The target is an exosome protein from Candidatus Marsarchaeota.

Target sequence: MIRVSQYEVSAICHSTESEAKVYECLKSFVPSDLQLVAITQVLRGHYGNVIKVMKIALKGDKAAKSAQLLIASMNPHDLDYLLSTLENRTEGSRIFLKFSKFKAFYGQKELVDRGDAIKVILSFSGYFKGLPPKSILSKVGLIPN

Starting minibinder sequence: GKPIEEVEELIVEEVEARGFSVDPEELRKALLRLTREDLGDDLEVVDVSVEIPSPNFIIVRIELEEREN

Predicted starting complex, target first:
């Protein structure tokens, strides 16, 4: 049987951005009642340039619930667009989503295709050879069938 | 720098010392994916620290630099 096995949300925190605000955005993509362990990677280059990558990852039932809440929070237009473009967002057992970082600061989950974004990766486990990604989402209960 | 496996153990010890519990296998997978699969083997861990901004939120901070000879 197919299930959501992992859920990861991440963003780059630029030097002009507050780490606390970026983490509040990431936390809004997972259930609010969880004990969370997040990772901040700080990459320092030769010329003093700094890149911060901030990430929260969940597995099992927590990942499945996070995915359900995320899909439920999307407006119908974005959900229709996601479903119509789903094959372009799928690689192997993973679906890659991007959301406006700017809108996330205001509590909105707006799907985007590129730019400085909140990235979400849904990972699936189980047998799904030959299944279209939309069927995978239906079988795990993220969308109706 | 330190091998990623030693970094994992230090983080788990610090997190548990502060009263949280963490799944060590998930932490190790996340660290290995971020430091070796996504960023390559040319990075070196130079510091690890832990912050607890609220009772149910732990942030593990990992500082990386490009490896040099």
């Amino acid at each position: 049987m197919i299930r959501v096995s992992q859920y990861e949300v991440s963003a780059i925190c630029h030097s002009t951005e507050s780490e606390a605000k970026v983490y509040e955005c990431l936390k809004s993509f997972v259930p609010s009642d969880l004990q969370l362990v997040a990772i901040t990677q700080v990459l320092r280059g030769h010329y003093g340039n700094v890149i911060k990558v901030m990430k929260i990852a969940l597995k099992g039932d927590k990942a499945a619930k996070s995915a359900q809440l995320l899909i439920a929070s999307m407006n119908p237009h974005d959900l229709d667009y996601l479903l119509s473009t789903l094959e372009n967002r799928t690689e192997g057992s993973r679906i890659f989503l991007k959301f406006s970082k700017f809108k996330a600061f205001y509590g909105q989950k707006e799907l985007v295709d590129r730019g400085d974004a909140i990235k979400v990766i849904l990972s699936f486990s189980g047998y799904f050879k030959g299944l279209p990604p939309k069927s995978i989402l239906s079988k795990v209960g993220l969308i109706p069938n | 720098g330190k091998p990623i496996e030693e970094v994992e153990e230090l983080i788990v010890e610090e997190v548990e010392a502060r009263g949280f519990s963490v799944d060590p296998e998930e932490l190790r997978k996340a660290l290995l994916r971020l430091t070796r699969e996504d960023l390559g083997d040319d990075l070196e861990v130079v510091d690890v620290s832990v912050e607890i901004p609220s009772p149910n939120f732990i942030i593990v901070r990992i500082e990386l630099e490009e490896r040099e000879n």

All structures here are predicted, and every change in ranking is a computer model's judgment of those structures, with nothing measured.

How does the starting design fare with F20Y and F57V?

Result: It ranks worse, so the start remains the parent. The binder's Phe57, on its second strand, lies against target Tyr23, Lys27, Leu36 and Ala38, whereas the smaller valine reaches only Tyr23. In a binder loop, Phe20 touches target Gln35, but tyrosine finds no lasting partner. Either loss of packing could be responsible.

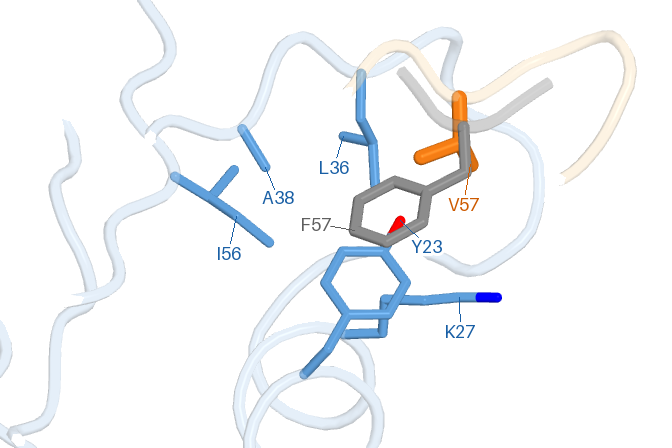
F57V, with the old side chain in gray, the new one in orange, and target residues including Tyr23, Lys27, Leu36 and Ala38 in blue. Dashes in these pictures mark polar contacts in a single prediction; the text follows the consensus of the predictions, so the two can differ.

What happens when N56H is paired with R61H?

Result: The design ranks worse than the parent. In the binder's loop, His56 keeps the backbone hydrogen bond to target Leu36 but gives up asparagine's contact with Gln35. On the strand, His61 still touches target Thr40 but loses Val42 and the salt bridge to Glu19, probably because histidine is shorter than arginine and mostly uncharged.

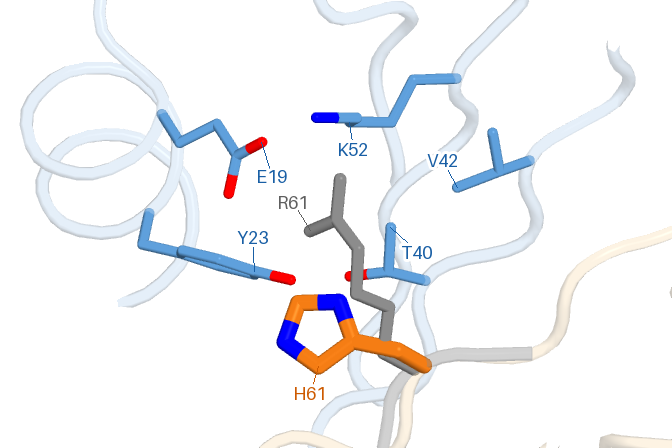
R61H beside target Glu19, Thr40, Val42 and Lys52.

What do R61K and L64W do together?

Result: This design ranks far better and becomes the parent. The binder's Lys61 preserves arginine's contacts, including the salt bridge to target Glu19. Farther along the strand, Trp64 retains the backbone bonds and the contact with target Leu43, though not Gln41.

The binder also shifts on the target. Its second helix loses several contacts, while Glu8 on its first helix now meets target Ile39 and Lys55 and hydrogen-bonds to Gln41. The new placement may explain the gain, but neither substitution can take the credit alone.

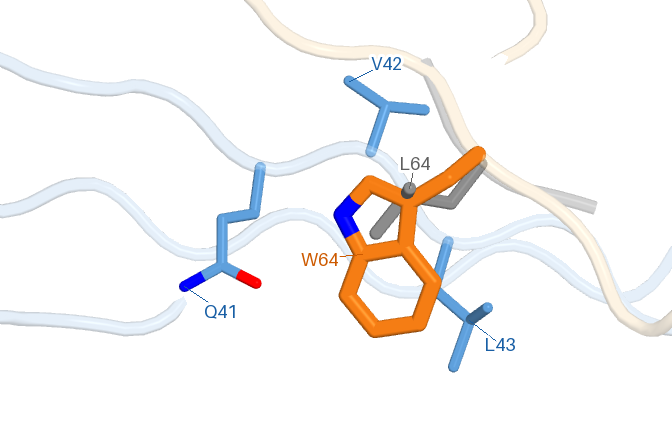
L64W beside target Gln41, Val42 and Leu43.

How does the design respond to E8Q and K61R?

Result: It ranks better, and both substitutions are carried forward. The binder's Gln8 trades glutamate's salt bridge with target Lys55 for a hydrogen bond, while staying against Ile39 and bonded to Gln41. A neutral amide may suit this partly nonpolar spot better than a charge does. The restored Arg61 pairs with target Glu19 as lysine does, though the Val42 contact drops away.

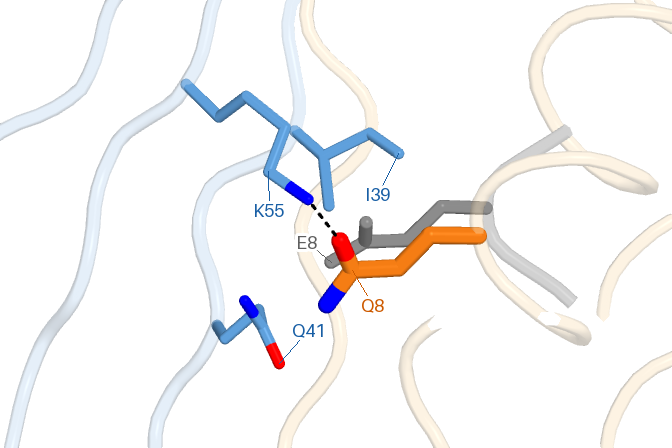
E8Q with target Ile39, Gln41 and Lys55.

What is the effect of I58V alone?

Result: The ranking gets worse. Isoleucine and valine at this binder strand position make the same backbone hydrogen bonds to target Leu36 and Ala38, and binder Arg67 even gains a bond to target His46. The contacts do not explain the drop.

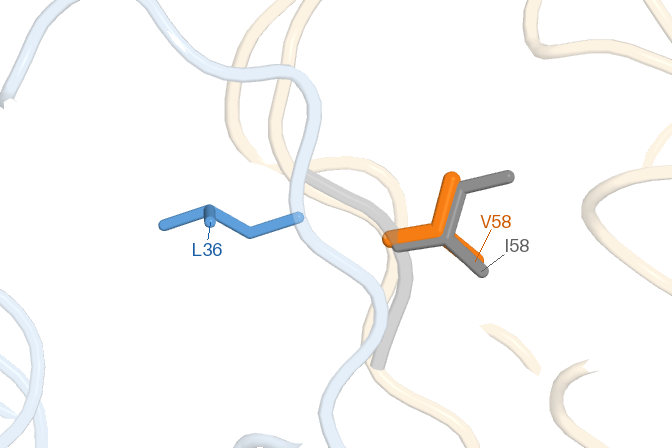
I58V next to target Leu36.

What about E16D, in the binder's first helix?

Result: This design ranks worse. The binder's Glu16 only grazes target Val37 and Lys62, and aspartate makes no consistent contact. Since the charge is unchanged, the shorter reach toward Lys62 is a plausible cause.

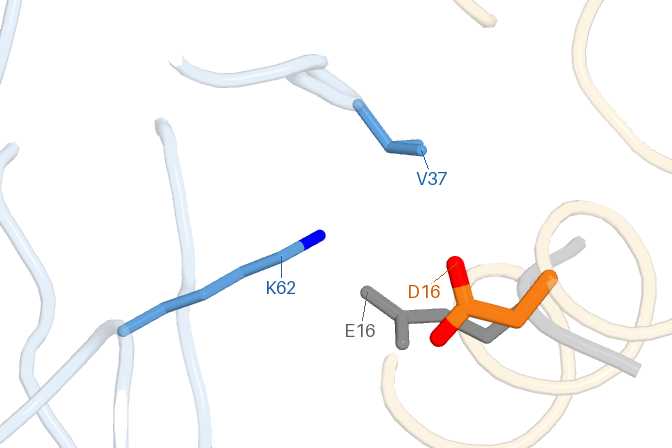
E16D with target Val37 and Lys62.

How do E13S and R61Y compare with the parent?

Result: Together they rank worse. On the binder's first helix, Ser13 makes a hydrogen bond to target Lys59 where glutamate makes a salt bridge. Binder Tyr61 likewise replaces the salt bridge to target Glu19 with a hydrogen bond, while still touching Thr40. Neutral polar groups seem a poor exchange for complementary charges, although the two effects cannot be separated here.

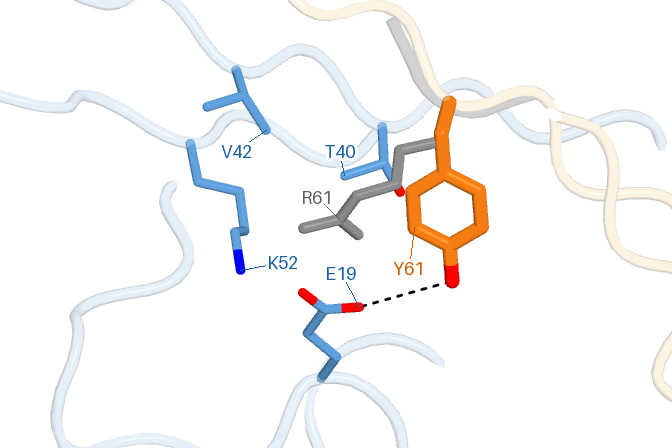
R61Y among target Glu19, Thr40, Val42 and Lys52.

What does E13V do?

Result: The design ranks far worse. The salt bridge from binder Glu13 to target Lys59 disappears, and valine offers no stable contact in return. This lone substitution suggests that the charge pair matters, though valine's poor fit to helices may add to the cost.

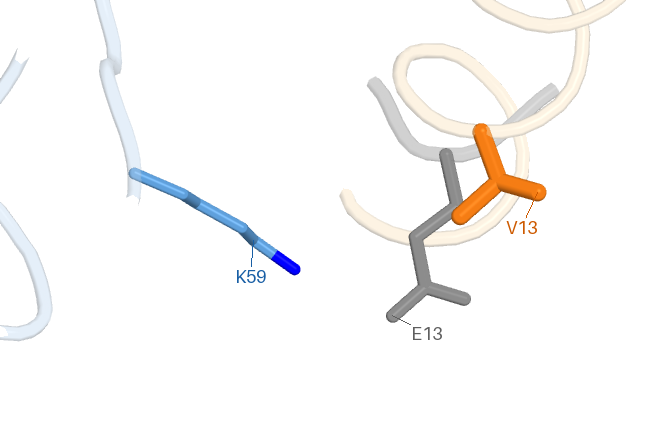
E13V near target Lys59.

Where does a design with F20T and E65N land?

Result: It ranks far worse than the parent. In the parent, binder Phe20 spreads across target Gln35, Leu36 and Val37, but the small, polar threonine covers only Gln35. Binder Glu65 rests against target Arg44, while asparagine merely brushes Arg44 and Leu43. Losing the aromatic surface and losing a negative charge near an arginine could both contribute.

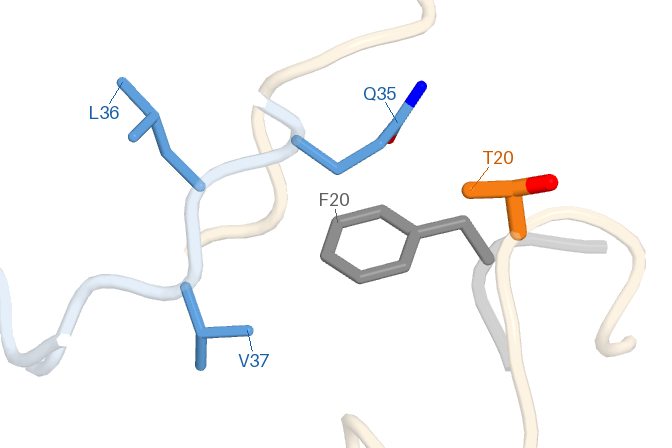
F20T with target Gln35, Leu36 and Val37.

What comes of combining I11Y and I59L?

Result: The combination ranks far worse. Ile11, on the binder's first helix, sits against target Ile39, which the bulkier tyrosine hardly touches. Binder Leu59 keeps isoleucine's contact with target Tyr23. New contacts from binder Ile4 and Trp64 to target Gln41 evidently do not compensate. A poorer helix fit, the loss of a strand-favoring isoleucine, or both may be to blame.

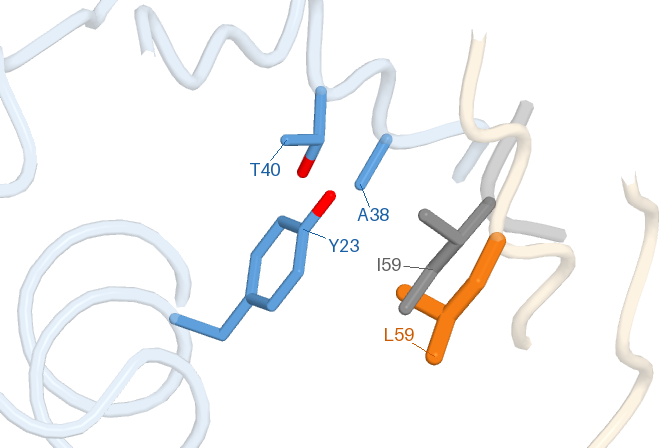
I59L beside target Tyr23, Ala38 and Thr40.

How does F57D affect the ranking?

Result: It makes it worse. The binder's Asp57 touches and hydrogen-bonds to target Tyr23 and forms a salt bridge with Lys27, but it loses phenylalanine's contacts with Leu36 and Ala38. Valine at this position loses those too, which suggests that the patch prefers broad nonpolar coverage even over new polar bonds.

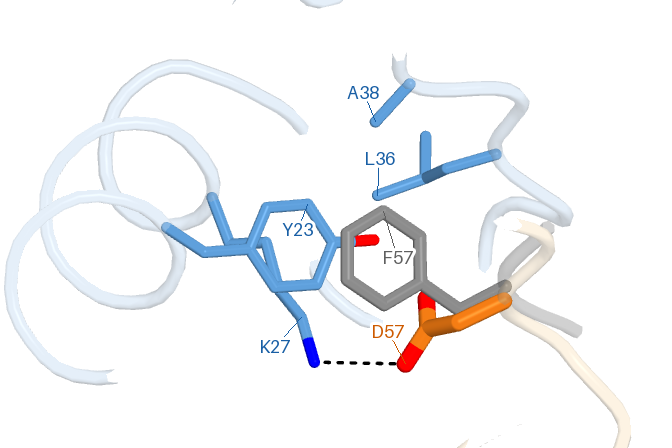
F57D among target Tyr23, Lys27, Leu36 and Ala38.

What if F20P and V60I are made together?

Result: The design ranks worse. Binder Pro20 only skims target Gln35, giving up the ring's packing there and on Leu36 and Val37. Binder Ile60 makes the same backbone bonds to target Ala38 and Thr40 as valine. The visible loss is in the loop, but a cost from V60I cannot be excluded.

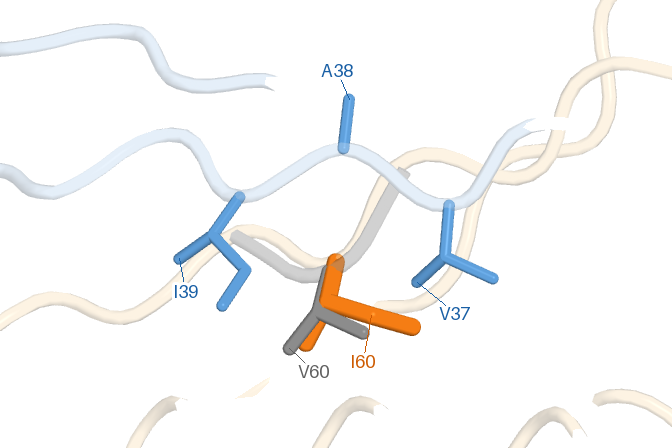
V60I alongside target Val37, Ala38 and Ile39.

How does the parent respond to I59M?

Result: The new design ranks worse. Binder Met59 touches target Tyr23 just as isoleucine does, while binder Gln8 moves its packing from target Ile39 to Lys55. These contacts give no clear explanation. Methionine, like leucine, lacks isoleucine's branch next to the backbone and may support the strand less well.

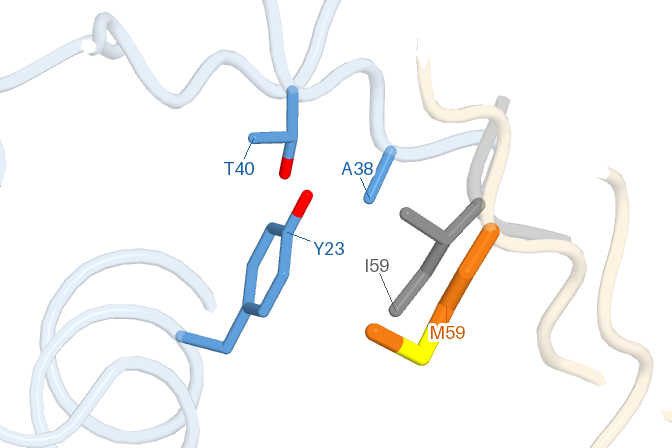
I59M with target Tyr23, Ala38 and Thr40.

What follows from E9Y with E16N?

Result: The pair ranks worse. Binder Glu9 has no regular partner in the parent, whereas tyrosine at this helix position hydrogen-bonds to target Gln6 and Glu8 and leans on Gln6 and Lys59. Binder Asn16 stays faintly in touch with target Val37 but loses Lys62. Removing negative charges near the target's lysines may outweigh the added contacts.

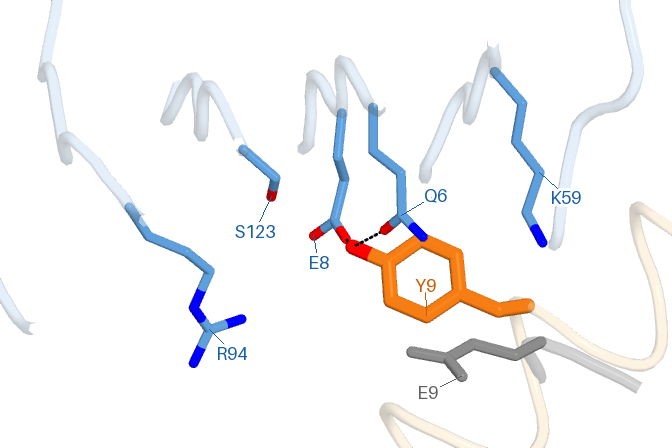
E9Y with target Gln6, Glu8, Lys59 and Arg94.

What happens with W64L?

Result: The design ranks better and becomes the parent. Binder Leu64 matches tryptophan's contacts in the preceding parent, lying against target Gln41 and Leu43 with backbone bonds to Val42 and Arg44. Elsewhere, binder Glu16 gains a salt bridge to target Lys62. The large ring appears unnecessary here, and leucine may let the first helix settle more favorably.

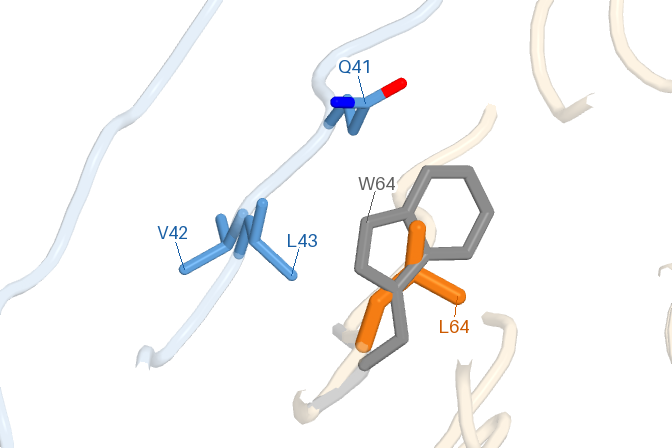
W64L beside target Gln41, Val42 and Leu43.

What does L43V do on the binder's first strand?

Result: The ranking stays about the same, and the parent is kept. Leucine and valine both make only glancing contact with the target's own Leu43, so there is probably little at stake in this exchange.

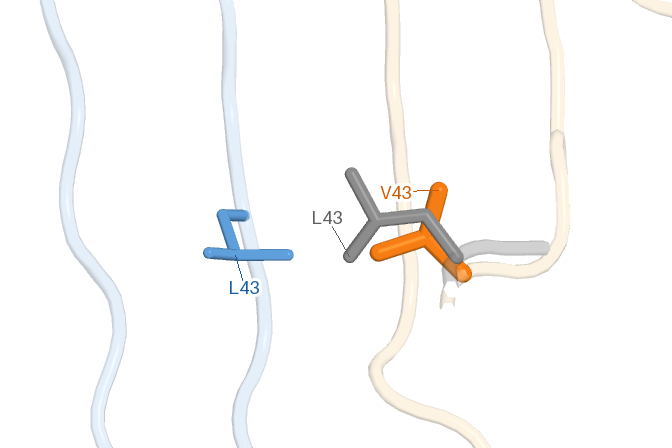
The binder's L43V near target Leu43.

The best design overall is the one produced by W64L: GKPIEEVQELIVEEVEARGFSVDPEELRKALLRLTREDLGDDLEVVDVSVEIPSPNFIIVRIELEEREN

It ranks far better than the start, and its interface is predicted with confidence. Because binder positions 61 and 64 have returned to their original residues, E8Q is the only remaining difference and accounts for the net gain. With it, the modelled binder engages the target through its first helix in place of its second.

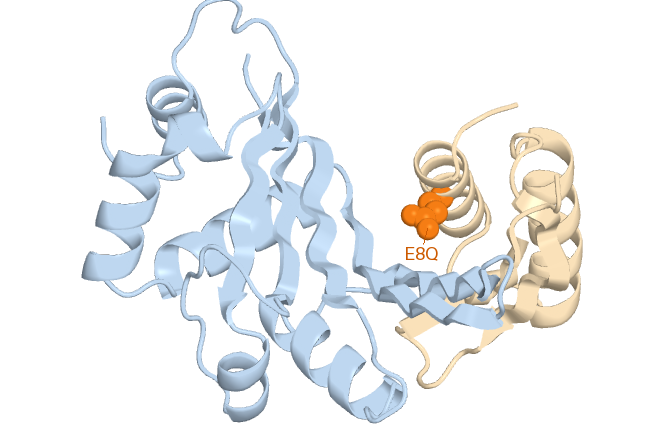
The whole final complex, with the target in pale blue, the binder in pale orange and the side chain changed by E8Q as orange spheres.

What does this target want from a binder?

The predictions favor a binder strand that pairs with the target's strand from Leu36 to Arg44, through backbone hydrogen bonds at binder positions 56, 58, 60, 62, 64 and 66. Beside it they favor a helix with glutamine at position 8, bonding to target Gln41 and Lys55, and compact nonpolar residues at 11, 12 and 15, covering target Ile39 and Val37.

Among the residues tried, the predictions prefer phenylalanine at binder position 57, over the patch around target Tyr23 and Leu36, and isoleucine at 58 and 59. Leucine suffices at 64. Phenylalanine also seems preferred at 20, although it is only ever replaced alongside another substitution. The favored design matches charges as well, pairing binder Glu13 with target Lys59, Glu16 with Lys62, Glu9 with Arg94, and Arg61 with Glu19.

The predictions argue against shrinking those phenylalanines, shortening binder Glu16 or neutralizing the charge pairs. Even conservative substitutions in the pairing strand can lower the ranking, and added hydrogen bonds need not make up for lost packing or charge.